Student: The target is a PadR family transcriptional regulator from Actinomycetes: MPDVNLTPHTQTLLRALLGQGVDIGQRSVVLTEGLYGLDLSRRTELPNGTLFPILERLRQAGWVERYWEQDAIAEAEGRPRRRFYRISPKGAVLAPQALAEAGAAAPATSRPGRARPGLAGGTGE

The starting minibinder is: SARRKLEYVARQGNFFEAADLIEDIEENGGYRKRGFSRREERELERLYREYYREALRKAEEEEEEEQ

Structure prediction before any mutation:
Amino acid sequence: MPDVNLTPHTQTLLRALLGQGVDIGQRSVVLTEGLYGLDLSRRTELPNGTLFPILERLRQAGWVERYWEQDAIAEAEGRPRRRFYRISPKGAVLAPQALAEAGAAAPATSRPGRARPGLAGGTGE
Amino acid sequence: SARRKLEYVARQGNFFEAADLIEDIEENGGYRKRGFSRREERELERLYREYYREALRKAEEEEEEEQ
Repeated sequence: MPDVNLTPHTQTLLRALLGQGVDIGQRSVVLTEGLYGLDLSRRTELPNGTLFPILERLRQAGWVERYWEQDAIAEAEGRPRRRFYRISPKGAVLAPQALAEAGAAAPATSRPGRARPGLAGGTGE
Repeated sequence: SARRKLEYVARQGNFFEAADLIEDIEENGGYRKRGFSRREERELERLYREYYREALRKAEEEEEEEQ
């Protein structure tokens, strides 16, 4: 099992952080600059209370990075600095793989008794 | 300034704004070093707790609607 449990909400968040569903040019911006937490909430349609724990789990697993916006930007807008979240290099490798696994059924010919726990391969040749 | 940042968070009224400010303070020397008085510290912590409870309530409501 991967270090991260891919609940449906976690999958939605990972797709957003990977920039899926946006134009190619915008995907590059999402991958390099990341998104502010409230903007992630808007894009994923997940409430802050749902989103924040998932972000923390992903950060602790090393799949997501967070960084402070530049002081000059926040000062120009007269507000506190914001924390941005972006996929990490580890997450960029692992998240697509985990999403593909989560989207696949259990072994492609999943049978009630075929996939025996503890047996490698499960083919039983 | 500290006062302006606190007023901003109070006006915007959401979890991420309060959480970000608290984390910024904690990572950068604590309330006194960042120019927050004890009164301002107590108010920011109060806002954070209020917004945290609200965020949890909304998350619980969403889960019930998905049932």

Tutor: All structures and effects here come from computation, not from experiment.

Student: What do the binder mutations Glu17Val, Lys58Glu and Glu66Ala do together? Glu17, in helix 2, hydrogen-bonds to target Tyr36 and forms a salt bridge with Arg82. In helix 3, Lys58 grazes target Pro47 and Glu66 grazes His9.

Tutor: They are predicted to boost binding greatly, so this variant becomes the template for further mutations. Val17 and Ala66 make no steady contact, Glu58 still grazes Pro47, and binder Glu62 gains a hydrogen bond to target His9. That bond may help, but the contacts hardly explain so large a gain, and no single mutation can be credited.

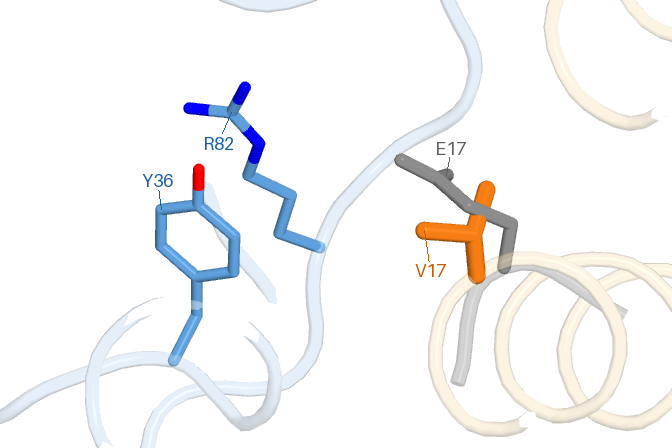
Glu17Val beside target Tyr36 and Arg82, with the old side chain gray, the new one orange and target residues blue. The close-ups each come from a single predicted structure, whose polar contacts are dashed; the discussion ignores those that don't recur across predictions.

Student: What about Phe15Gln, Asp20Gly and Ala55Gln? Phe15 rests on target Phe52, and Ala55 on Asn48. Asp20 lies against target Trp68 and Arg83, hydrogen-bonding to the latter's backbone.

Tutor: The predicted effect is sharply diminished binding, and the binder cannot be placed reliably. Losing an aromatic contact and a hydrogen bond could both hurt, and glycine may loosen helix 2.

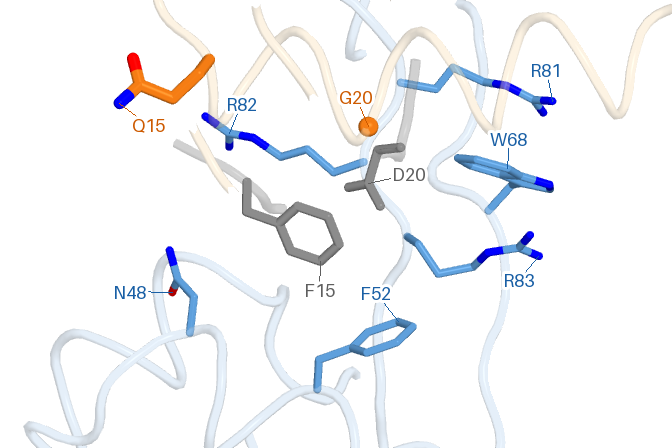
Asp20Gly and Phe15Gln laid onto the template's pose, near target Phe52, Trp68 and Arg83.

Student: And Ala19Ile? Ala19, in helix 2, has no steady contact with the target.

Tutor: It is predicted to boost binding, and it joins the template. Ile19 has no steady contact either, so the interface offers no explanation. A larger hydrophobic side chain might improve the binder's own packing.

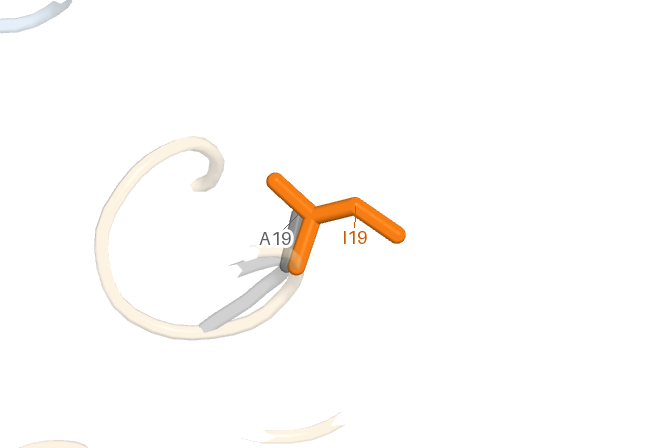
Ala19Ile, with no target residue close enough to draw.

Student: How do Phe16Asn, Glu58Ala and Gln67His fare? Phe16 nestles among target Gly37, Asn48, Leu51, Phe52 and Leu55. Glu58 brushes Pro47, and the binder's terminal Gln67 has no lasting partner.

Tutor: They are predicted to diminish binding greatly. The binder shifts, Asn16 keeps only Gly37, Ala58 settles on Pro47, and His67 stays free. The likeliest cause is that a small polar side chain cannot fill the largely hydrophobic site around position 16.

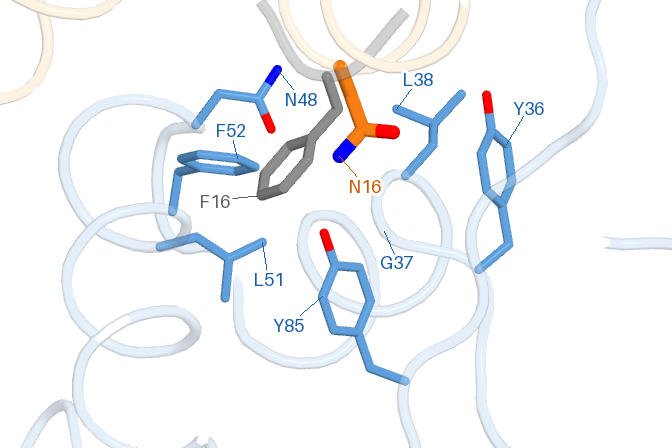
Phe16Asn among target Gly37, Asn48, Leu51 and Phe52.

Student: What happens with Tyr8Trp, Asp20Gln and Glu58Gln? Tyr8, in helix 1, lies on Arg79 and Pro80 in a target loop. Asp20 holds the Arg83 backbone, and Glu58 skims Pro47.

Tutor: Binding is predicted to diminish steeply, and no dependable pose emerges. Tryptophan may be too bulky for the loop, or glutamine too long for the backbone hydrogen bond, but this variant cannot separate those effects.

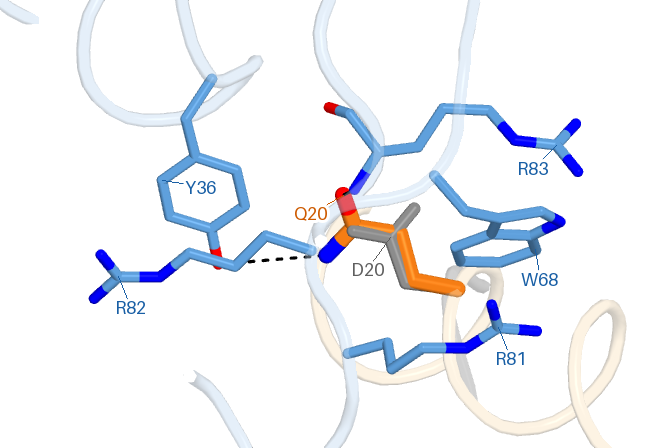
Asp20Gln near target Trp68, Arg82 and Arg83.

Student: And Tyr8Val alone, replacing that ring on target Arg79 and Pro80?

Tutor: This mutation is enough to diminish predicted binding greatly, leaving the binder's placement uncertain. Aromatic rings stack well on proline and arginine, whereas valine is probably too short to cover them. It also suits a helix less well.

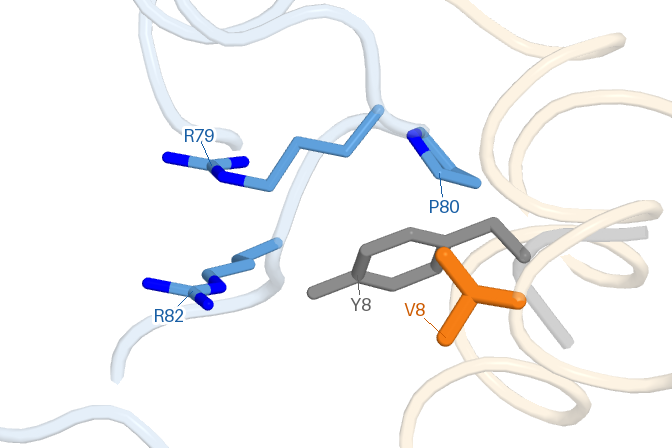
Tyr8Val laid onto the template's pose, beside target Arg79, Pro80 and Arg82.

Student: Phe16His puts a different ring into the site lined by target Leu51, Phe52 and Leu55. What follows?

Tutor: It is predicted to diminish binding severely. His16 still touches Gly37, Asn48, Leu51 and Phe52, and even hydrogen-bonds to Asn48, but it loses Leu55. As with asparagine, this suggests that the site needs hydrophobic bulk, which a new polar bond does not replace.

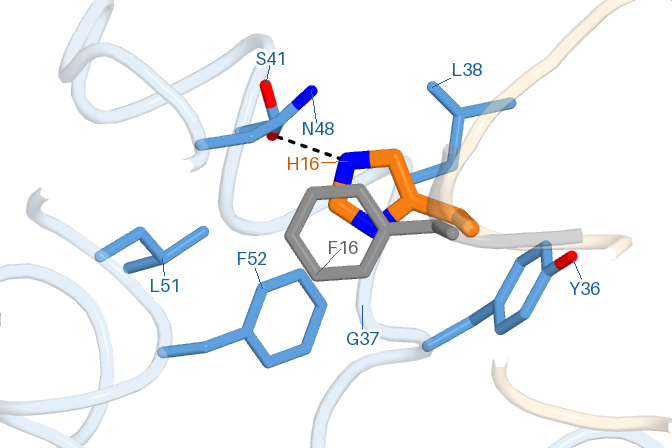
Phe16His with the old binder laid onto the new pose, among target Gly37, Asn48, Leu51 and Phe52.

Student: What of Asp24Phe? Asp24, in helix 2, touches target Trp68 and forms a salt bridge with Arg81.

Tutor: Predicted binding is much diminished. Phe24 touches both residues, but the salt bridge is gone, the binder moves, and its Glu62 loses the hydrogen bond to target His9. Charge pairing seems to matter more here than extra nonpolar surface.

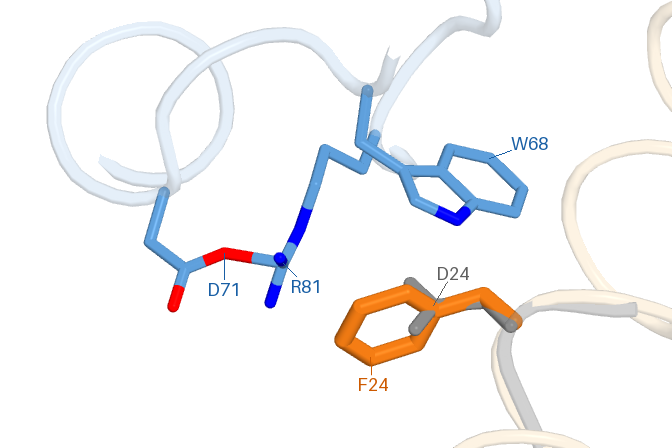
Asp24Phe beside target Trp68, Asp71 and Arg81.

Student: How about Tyr8Met, where the tyrosine covers target Arg79 and Pro80?

Tutor: That is predicted to diminish binding strongly. Met8 reaches Arg79 but not Pro80, the pose changes, and the bond from binder Glu62 to target His9 is lost. Taken with valine, this suggests that hydrophobicity alone is insufficient and that tyrosine's shape suits the loop.

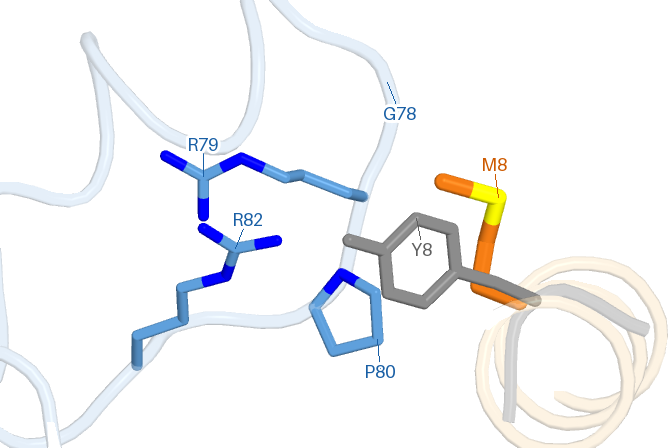
Tyr8Met near target Gly78, Arg79 and Pro80.

Student: What do Asp20His, Ala66Glu and Gln67Ser do? Asp20 bonds to the backbone of target Arg83, while the other two, at the binder's end, touch nothing steadily.

Tutor: Together they are predicted to diminish binding greatly, with no trustworthy pose to inspect. His20 is the main suspect, since a bulky ring replaces a compact hydrogen-bond acceptor, though its effect is not isolated.

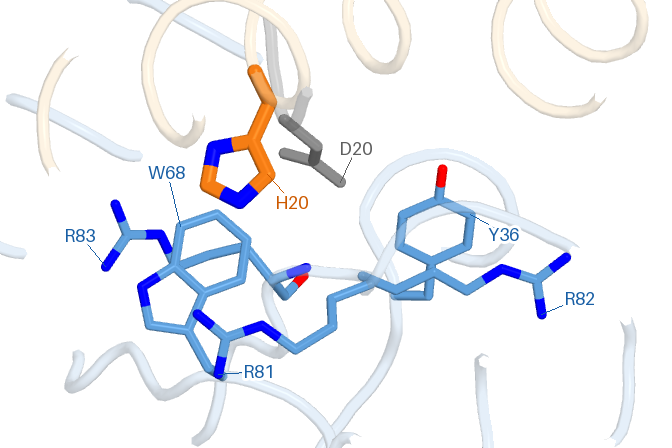
Asp20His laid onto the template's pose, near target Trp68, Arg82 and Arg83.

Student: And Arg4Gln, Glu27Phe and Ala55Asn? Arg4 brushes target Gly78, and Ala55 sits on Asn48. Glu27 leans on target Trp68, hydrogen-bonds to it, and forms a salt bridge with Arg83.

Tutor: The prediction is heavily diminished binding. Gln4 and Phe27 have no steady contact in the altered pose. Asn55 touches target Asn48 and Gly49, binder Asn14 gains a hydrogen bond to Asn48, and binder Glu62 leaves Pro47. Losing Glu27's polar interactions plausibly outweighs the additions.

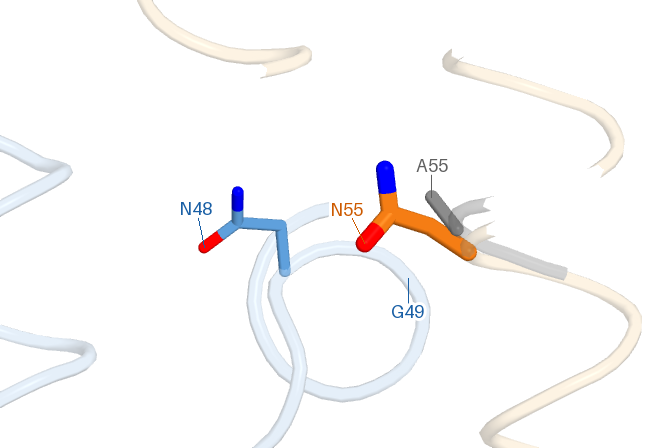
Ala55Asn beside target Asn48 and Gly49.

Student: What about Asp20Asn, Glu23Ser and Ala66Gly? Glu23 forms salt bridges with target Arg66 and Arg83 and touches Trp68, all on strands. Asp20 holds the Arg83 backbone, and binder Ala66 has no regular partner.

Tutor: This variant is predicted to diminish binding sharply. Asn20 and Ser23 only rest against Trp68, and Gly66 stays free. The missing salt bridges and backbone hydrogen bond are the probable cost.

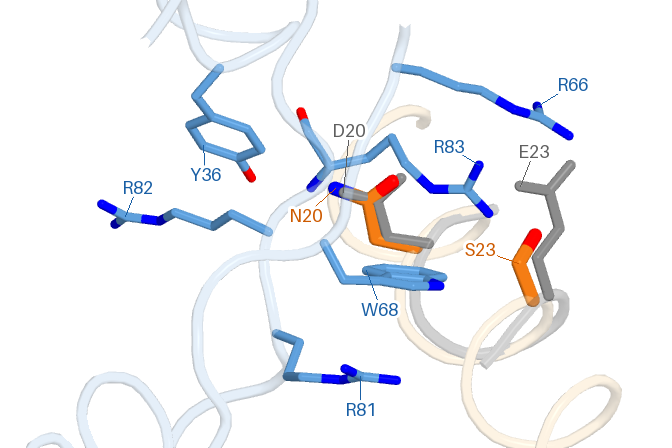
Asp20Asn and Glu23Ser near target Arg66, Trp68 and Arg83.

Student: What does Asp20Asn do by itself, at that contact with target Arg83?

Tutor: It is predicted to diminish binding, though less severely. Asn20 keeps the backbone hydrogen bond but leans on Trp68 instead of Arg83. Since the two side chains are similar in size, aspartate's charge probably helps among these arginines. The comparison also suggests that the previous variant's other mutations add damage, most likely Glu23Ser.

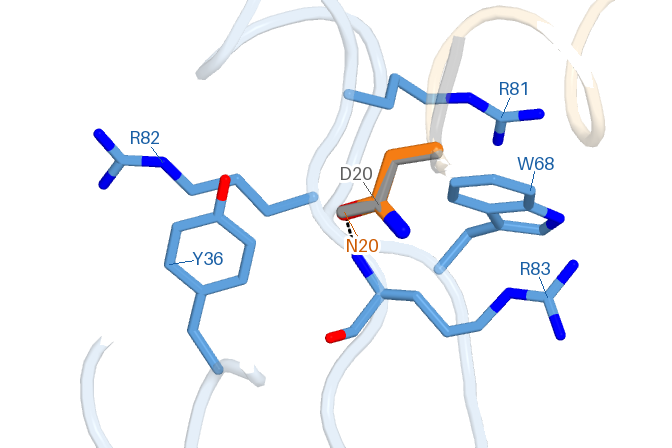
Asp20Asn with the old binder laid onto the new pose, near target Trp68 and Arg83.

Student: And Glu23Lys, at the glutamate that pairs with target Arg66 and Arg83?

Tutor: Binding is predicted to diminish greatly, and the complex has no convincing arrangement. Lysine presumably replaces attraction to both arginines with repulsion.

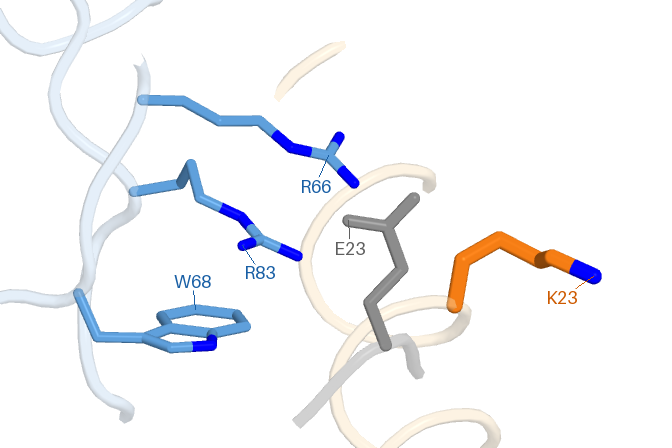
Glu23Lys laid onto the template's pose, beside target Arg66, Trp68 and Arg83.

Student: How does Glu62Phe fare? Glu62, in helix 3, hydrogen-bonds to target His9 and rests on Pro47.

Tutor: It is predicted to leave binding about the same, so the template keeps glutamate. The binder shifts, and Phe62 lies against His9, Leu46 and Pro47. Added nonpolar contact may offset the lost hydrogen bond.

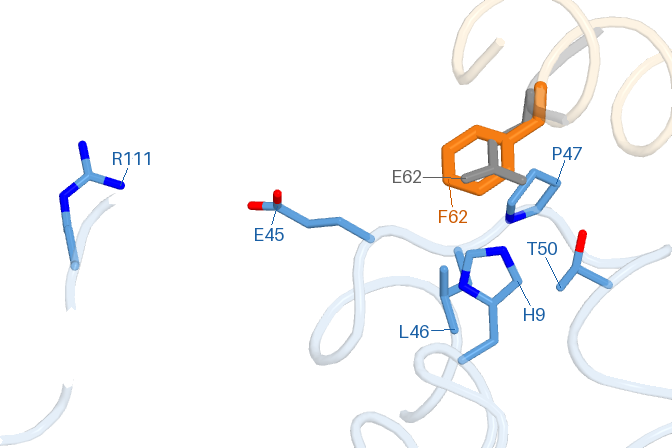
Glu62Phe near target His9, Leu46 and Pro47.

Student: What about Asn14Asp, Phe15Trp and Ala66Glu? Asn14, in a binder loop, grazes target Leu38 and Asn48. Phe15 sits on Asn48 and Phe52, and Ala66 has no steady contact.

Tutor: The combination is predicted to diminish binding. Asp14 hydrogen-bonds to Asn48, Trp15 keeps both partners, and Glu66 touches and hydrogen-bonds to target His9. These contacts do not explain the decline, which shows that extra hydrogen bonds need not improve a design.

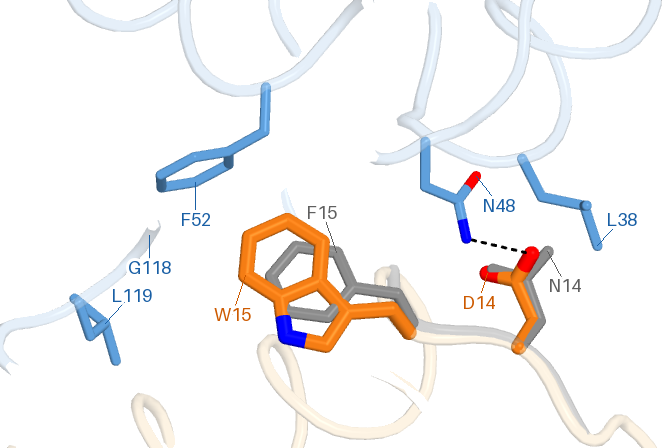
Phe15Trp and Asn14Asp with the old binder laid onto the new pose, near target Leu38, Asn48 and Phe52.

Student: Which design comes out best overall?

Tutor: The template carrying Glu17Val, Ala19Ile, Lys58Glu and Glu66Ala, which is predicted to bind far better than the starting design: SARRKLEYVARQGNFFVAIDLIEDIEENGGYRKRGFSRREERELERLYREYYREALREAEEEEEEAQ

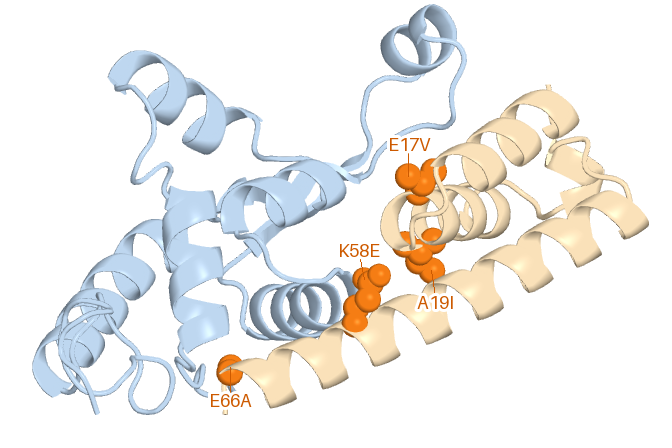
The final complex, with the target pale blue, the binder pale orange and the mutated side chains as orange spheres.

Student: So what does this target want from a binder?

Tutor: The predictions favor aromatic anchors together with an acidic stripe along helix 2. Binder Phe16 fills the hydrophobic site at target Leu51, Phe52 and Leu55, with Phe15 alongside, while binder Tyr8 covers target Arg79 and Pro80. In the stripe, a short, charged Asp20 meets the target's Arg83 backbone, Glu23 pairs with Arg66 and Arg83, Asp24 with Arg81, and Glu27 with Arg83 and Trp68. The evidence for Phe15 and Glu27 is weaker, because they change only in combined variants.

The predictions also favor isoleucine at binder position 19 and the set of Val17, Glu58 and Ala66, although these make little or no target contact. Position 62 accepts glutamate or phenylalanine. The changes to avoid are polar residues at 16, nonaromatic replacements at 8, and removing or reversing the stripe's negative charges.